Student: How can a small helical binder grip a surface where greasy side chains lie among acidic and basic ones, and loops expose backbone that needs hydrogen-bond partners? The target is nitrite reductase from a Chromatiales bacterium, possibly just one domain of it.

Target sequence: MAKILIANRLTDGLVVFYAVDGNWVESIATGQMTFDDAAADRLLAAGLADEHSNRVIDPRLIDVTKTAGKLIPAVLREAIRAHGPTIAVDRTL

Starting minibinder, our first reference: DEEFEDLEEVYEEMQEDKDALEKILKSISSSSSDSERKIKEARKIAKKASKLFSDYFQYRASSEARKLFKEILKILQEILKKLKSQ

Modelled complex:
Amino acid sequence: MAKILIANRLTDGLVVFYAVDGNWVESIATGQMTFDDAAADRLLAAGLADEHSNRVIDPRLIDVTKTAGKLIPAVLREAIRAHGPTIAVDRTL
Amino acid sequence: DEEFEDLEEVYEEMQEDKDALEKILKSISSSSSDSERKIKEARKIAKKASKLFSDYFQYRASSEARKLFKEILKILQEILKKLKSQ
């Protein structure tokens, strides 16, 4: 299962995704995908450094799948499957 | 109805997190010798508030919870600014 790095931006609290260029972006589509543990560990270490530099809070890896060309968090897919499409899923995730 | 009471309790916990951050902010002197401890504590409180917001409110249209979370982060930013991270 592919992983991306997610956090909350310190300045506005929005959910942000760590992109391949090292910037934090509001679109999950730009999230840097990793497919092995070493790459995931390096991604998390970059996030923790950015937390220490006061750019973000609570950096964490999340599992994602690619569905119809879109990155979808695995946790969100599980919630849709259990509860149906009536939950609000369109926040910047 | 029980869902509303649970959310109100979560909102109150976030309000307590805001109050705790405000206490840290008020404790900052012009030459604080325990800046790193206060920063670590403030980040821990903000991380708890972030998890509460994400777990209970991120899928709901709650402008009040979003506003409270932004206030919490604003206080954290003030703490970090006053203690000047290295």

Tutor: It has to cover the nonpolar patches without leaving polar groups stranded. All structures and binding effects here are model predictions, so experiments might disagree.

Student: What does D55K do? Binder Asp55, in helix 2, has no lasting target contact.

Tutor: The design is predicted to bind better and becomes the reference. Lys55 makes no lasting contact either, but binder Tyr59 gains packing on target Val75, and binder Arg66 a salt bridge to target Asp90. The charge reversal may act indirectly on this acid-bearing site.

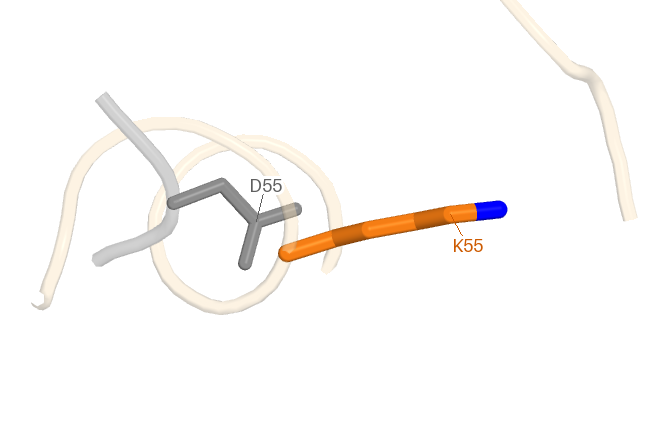
D55K, with no target residue near enough to draw; close-ups show old side chains gray, new ones orange and target residues blue. Only one of the repeated predictions is pictured each time, with dashes for its possible hydrogen bonds; the discussion ignores those that don't recur across predictions.

Student: And R66H, in helix 3, replacing that salt bridge's arginine?

Tutor: Predicted binding is about the same, so the reference stays. In a shifted pose, His66 hydrogen-bonds to target Asp90 and the Asp12 backbone and packs on Leu14. Binder Ser50 loses target Asp58, so gains and losses may cancel.

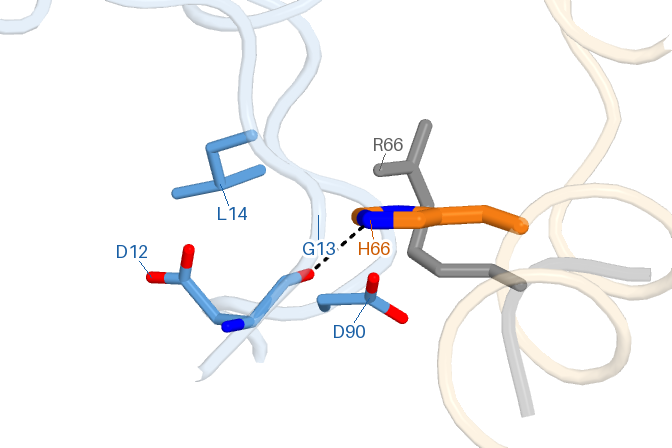
R66H with target Asp12, Gly13, Leu14 and Asp90.

Student: Binder Arg60, in a loop, only grazes target Ala88. What about R60Q?

Tutor: It is predicted to be tolerated, without a gain worth keeping. Glutamine grazes the same alanine, suggesting that little depends on this charge.

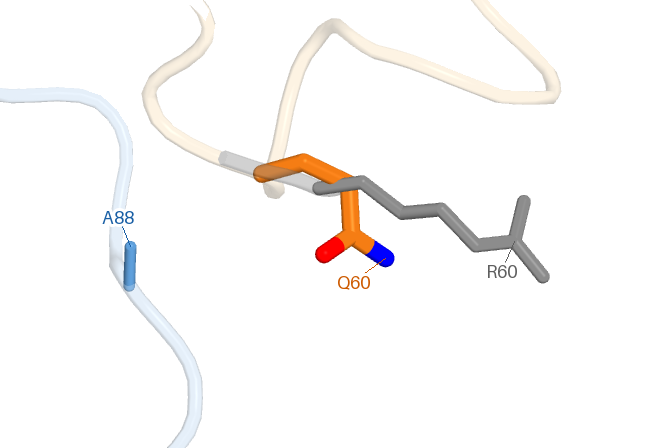
R60Q beside target Ala88.

Student: In that loop, binder Gln58 hydrogen-bonds to target Arg60. How does Q58L fare?

Tutor: It ties with the reference in silico and is not kept. The pose moves, and Leu58 packs on target Val75 and Leu76, which binder Tyr59 gives up. One contact seems simply to substitute for another.

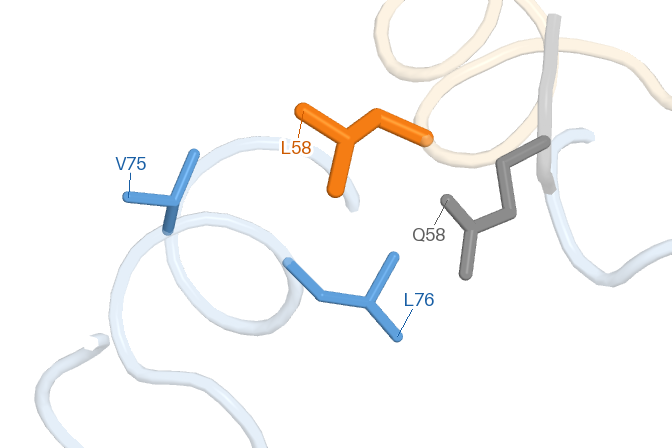
Q58L with target Val75 and Leu76, the old binder laid onto the new pose.

Student: What about A46P with R60L? Binder Ala46, in helix 2, brushes target Ile57, and binder Arg60 brushes target Ala88.

Tutor: The pair is predicted to impair binding, and the binder cannot be placed reliably. Proline disrupts helical hydrogen bonding, making it the likelier cause, though neither replacement is isolated.

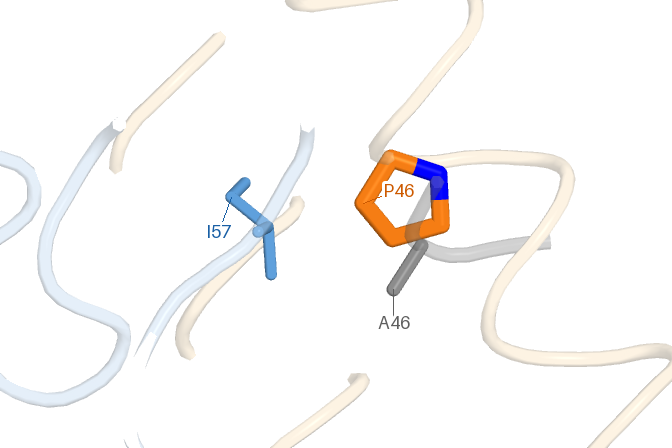
A46P beside target Ile57.

Student: Binder Phe69, in helix 3, rests against target Asn8. What happens with F69L?

Tutor: This design is predicted to bind worse, and its position on the target is uncertain. Leucine is smaller and branched, so it probably cannot replace the ring's broad, flat surface.

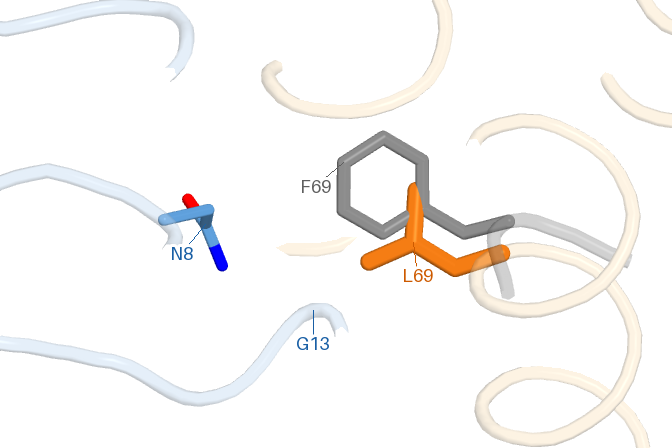
F69L with target Asn8 and Gly13.

Student: And K51I with K70Y? Binder Lys51 forms a salt bridge to target Asp58, while Lys70 hardly reaches target Asp12.

Tutor: Together they underperform in silico. Tyr70 packs on target Asp12, but Ile51 only skims Asp58, and binder Lys47 loses its salt bridge to target Glu51. Removing positive charges near these acids plausibly hurts, though the blame cannot be divided.

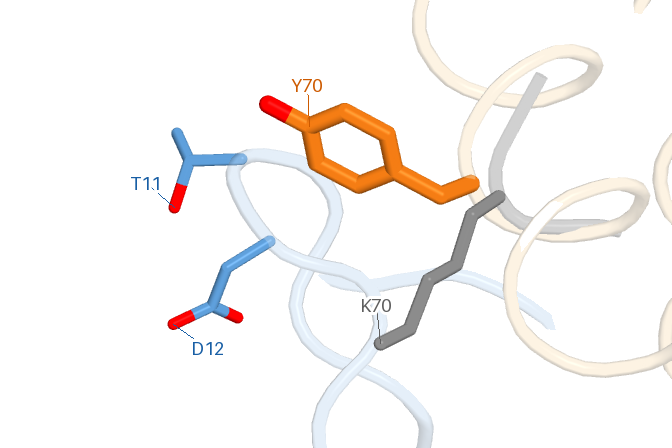
K70Y with target Thr11 and Asp12.

Student: What of R43P with L80M? Binder Arg43 packs on target His52 and hydrogen-bonds to it and to Asn54. Binder Leu80 packs on that same asparagine.

Tutor: The design is predicted to bind more weakly, with no trustworthy placement. Proline cannot donate arginine's hydrogen bonds and may distort helix 2, although methionine could also contribute.

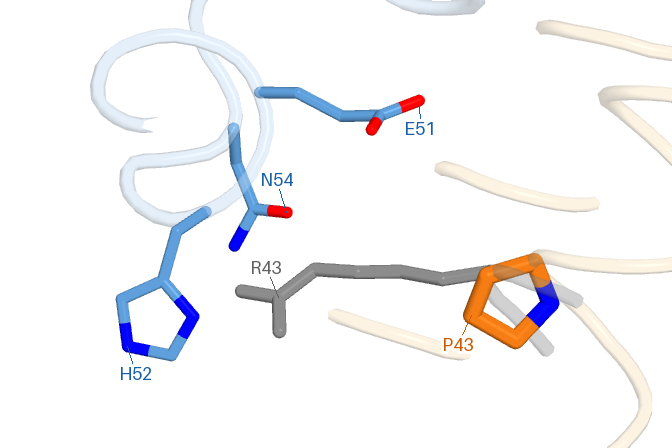
R43P with target Glu51, His52 and Asn54.

Student: Binder Lys84, near the end of helix 3, just brushes target Asn54. Does K84R matter?

Tutor: Predicted binding hardly changes, and the reference stands. Arg84 is equally peripheral, which may be why, although the salt bridge from binder Arg66 to target Asp90 drops out.

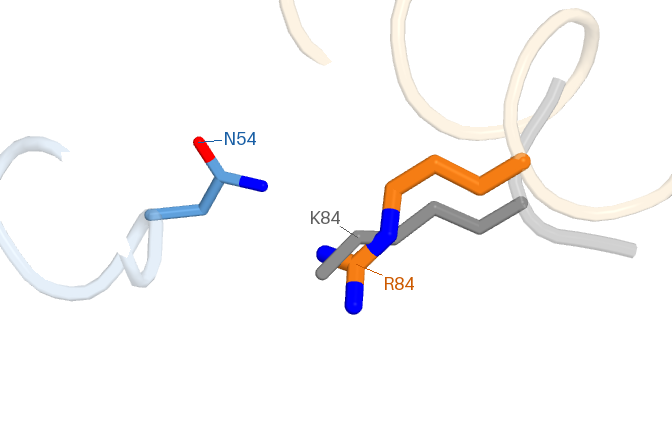
K84R beside target Asn54.

Student: Binder Ser54, in helix 2, hydrogen-bonds to target Arg60. What does S54N do?

Tutor: It is predicted to improve binding and is carried forward. The asparagine hydrogen-bonds to target Asn8, Asp58 and Arg60, also packing on that arginine. Its amide reaches farther than serine and both donates and accepts, which probably suits this mixed polar cluster.

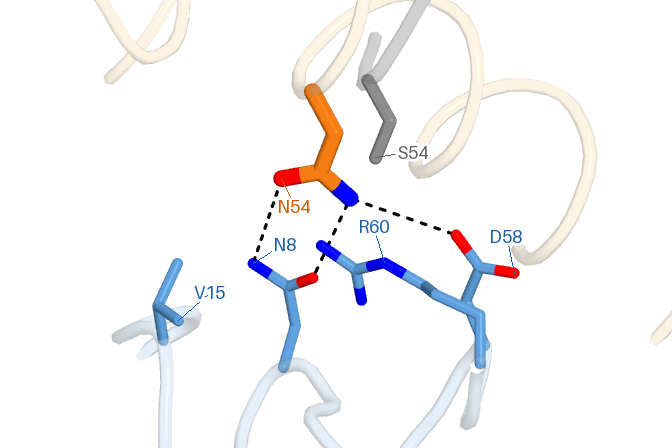
S54N with target Asn8, Val15, Asp58 and Arg60.

Student: And K47R? Binder Lys47, also in helix 2, forms a salt bridge with target Glu51 and packs on Asp58.

Tutor: The design is predicted to bind more tightly, making it the new reference. Arg47 keeps the bridge and packs on target Glu51 and Ile57, while binder Ala46 settles against Ile57 too. Arginine's broad end group may add useful packing, even though binder Asn54 sheds some contacts.

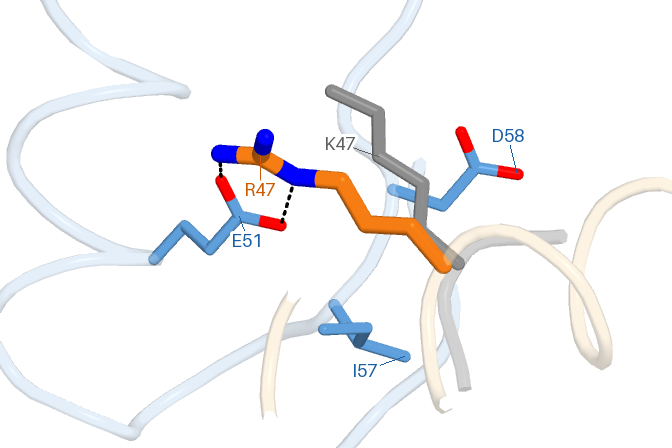
K47R with target Glu51, Ile57 and Asp58.

Student: Binder Tyr59, in the loop, leans on target Leu76. What about Y59P?

Tutor: The replacement is predicted to be tolerated but no better, so it is set aside. The pose shifts and Pro59 packs on target Arg91. A loop presumably accepts proline more readily than a helix does.

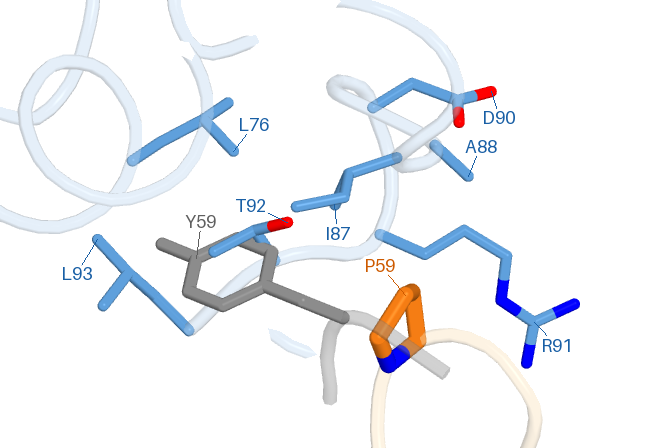
Y59P with target Leu76, Arg91 and nearby residues.

Student: How about N54H with K70Y? Binder Asn54 hydrogen-bonds to target Asn8 and Arg60, and binder Lys70 now packs on target Asp12.

Tutor: This design is predicted to bind far worse. His54 keeps both partners and Tyr70 packs on target Gly13, but binder Ser50 loses target Asn8 and binder Phe69 loses Gly13. The added rings may crowd their neighbours, though neither can be singled out.

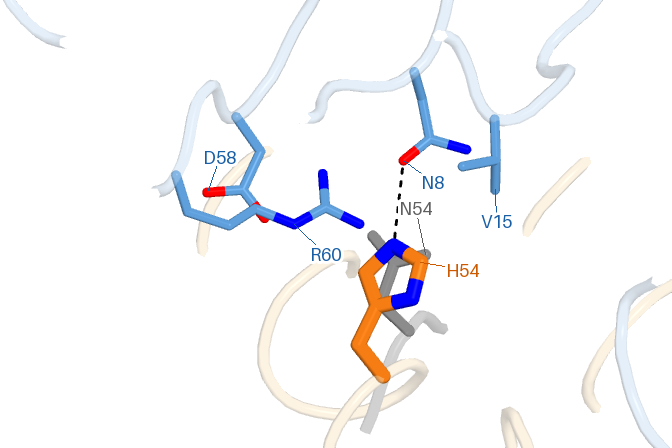
N54H with target Asn8, Val15, Asp58 and Arg60.

Student: What if Y59P comes with R66Y? In the reference, binder Tyr59 packs on target Leu76, and binder Arg66 pairs with target Asp90.

Tutor: The combination outperforms the reference in silico, and both are kept. Pro59 and Tyr66 pack on target Leu14, and Tyr66 hydrogen-bonds to the target's Asp12 backbone. Since Y59P alone is neutral, tyrosine probably supplies the gain, perhaps helped by proline. Histidine makes similar contacts without benefit in an earlier design, so ring size or context may matter.

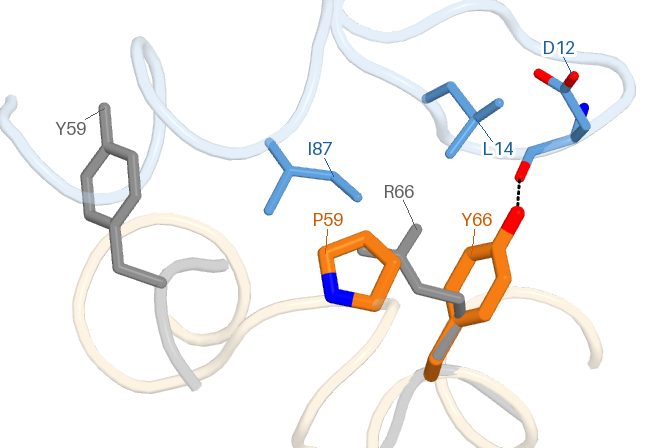
Y59P and R66Y with target Asp12, Leu14 and Ile87, the old binder laid onto the new pose.

Student: And L76F with L80V, in helix 3? Binder Leu76 lightly touches target Leu10 and Ile57, and binder Leu80 packs on target Asn54.

Tutor: Predicted binding stays level, so neither is adopted. In a shifted pose, Phe76 packs on target Leu10 and Val80 still meets target Asn54. This edge may accept various nonpolar shapes, or the effects may offset.

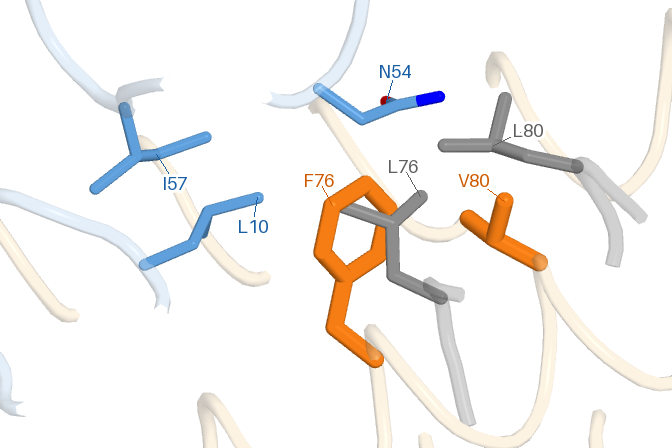
L76F and L80V with target Leu10, Asn54 and Ile57.

Student: What about K51H with R60Q? Binder Lys51 packs and pairs with target Asp58, while binder Arg60 has no persistent partner.

Tutor: The pair is predicted to be damaging. The pose moves, His51 scarcely reaches target Asp58, and Gln60 remains unengaged. R60Q alone is neutral in an earlier design, so the likely cost is trading lysine for shorter, mostly uncharged histidine.

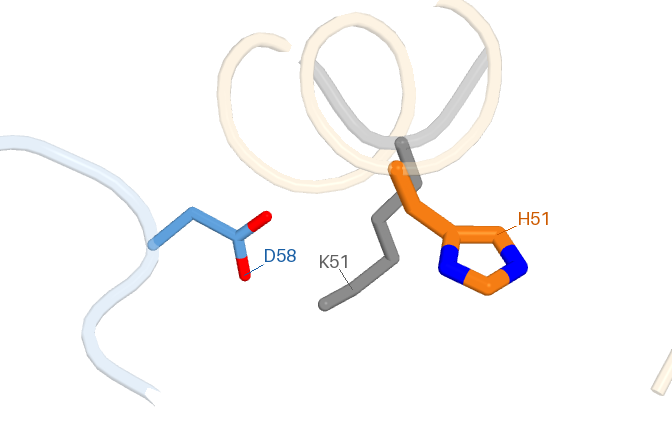
K51H beside target Asp58.

Student: Binder Asn54 now hydrogen-bonds to target Asn8. What does N54D do?

Tutor: It is predicted to impair binding severely. Asp54 forms salt bridges with target Arg60 and Arg81, but the pose shifts and binder Ser50 loses target Asp58. Aspartate lacks the amide's donor and may repel that target acid, so new salt bridges need not mean a better fit.

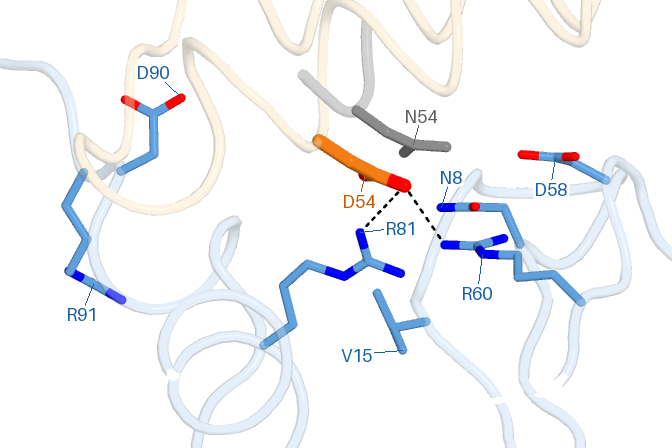
N54D with target Asn8, Asp58, Arg60, Arg81 and nearby residues.

Student: And F57K with L80Y? Binder Phe57, in the loop, has no stable target contact, and binder Leu80 packs on target Asn54.

Tutor: The design underperforms in silico. Lys57 grazes target Val15, and Tyr80 packs on target Leu10 and Asn54. However, binder Arg43 loses hydrogen bonds to target Asn54 and the His52 backbone. Tyrosine may crowd that corner, or losing phenylalanine may unsettle the loop.

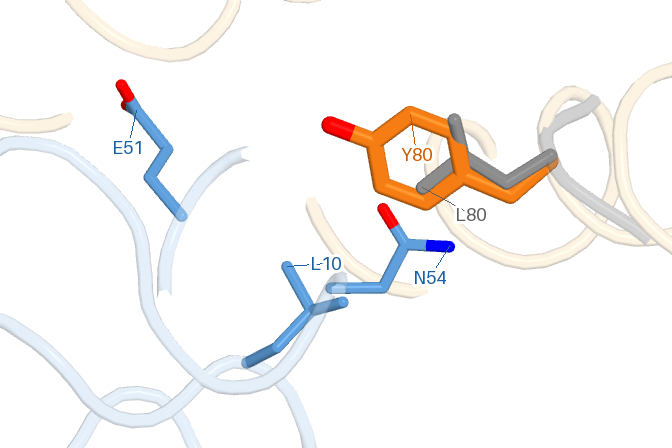
L80Y with target Leu10, Glu51 and Asn54.

Student: Which design comes out best overall?

Tutor: The one carrying K47R, S54N, D55K, Y59P and R66Y. It is predicted to bind far better than the start, with a confidently modelled interface.

Final sequence: DEEFEDLEEVYEEMQEDKDALEKILKSISSSSSDSERKIKEARKIARKASKLFNKYFQPRASSEAYKLFKEILKILQEILKKLKSQ

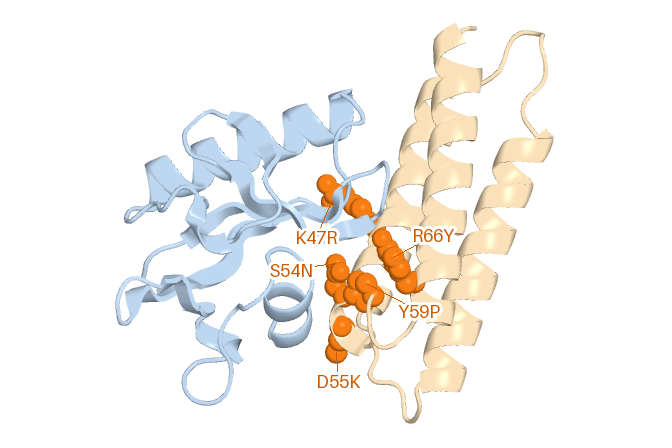
The final complex, with the target pale blue, the binder pale orange and side chains that differ from the start as orange spheres.

Student: So what does this target want?

Tutor: Along binder helix 2, the predictions favor long, positive side chains: Arg43 at target His52 and Asn54, Arg47 at Glu51, and Lys51 at Asp58. Lysine also beats aspartate at binder position 55, without direct contact. Small binder Ala46 packs on target Ile57, while binder Ser50 and a neutral amide at 54 hydrogen-bond to target Asn8.

Along helix 3, they favor aromatic rings: Phe69 against target Asn8 and Gly13, and Tyr66 at the target's Asp12 backbone and Leu14, joined there by the binder loop's Pro59. Binder Leu73 and Gln77 cover target Leu10, and binder Leu80 meets target Asn54. Binder positions 58, 60 and 84 look more forgiving.

The predictions argue against an acid at binder position 54 or leucine at 69. Less firmly, because these come in pairs, they disfavor proline within helix 2, losing the charge at 51, histidine at 54, and tyrosine at 70 or 80.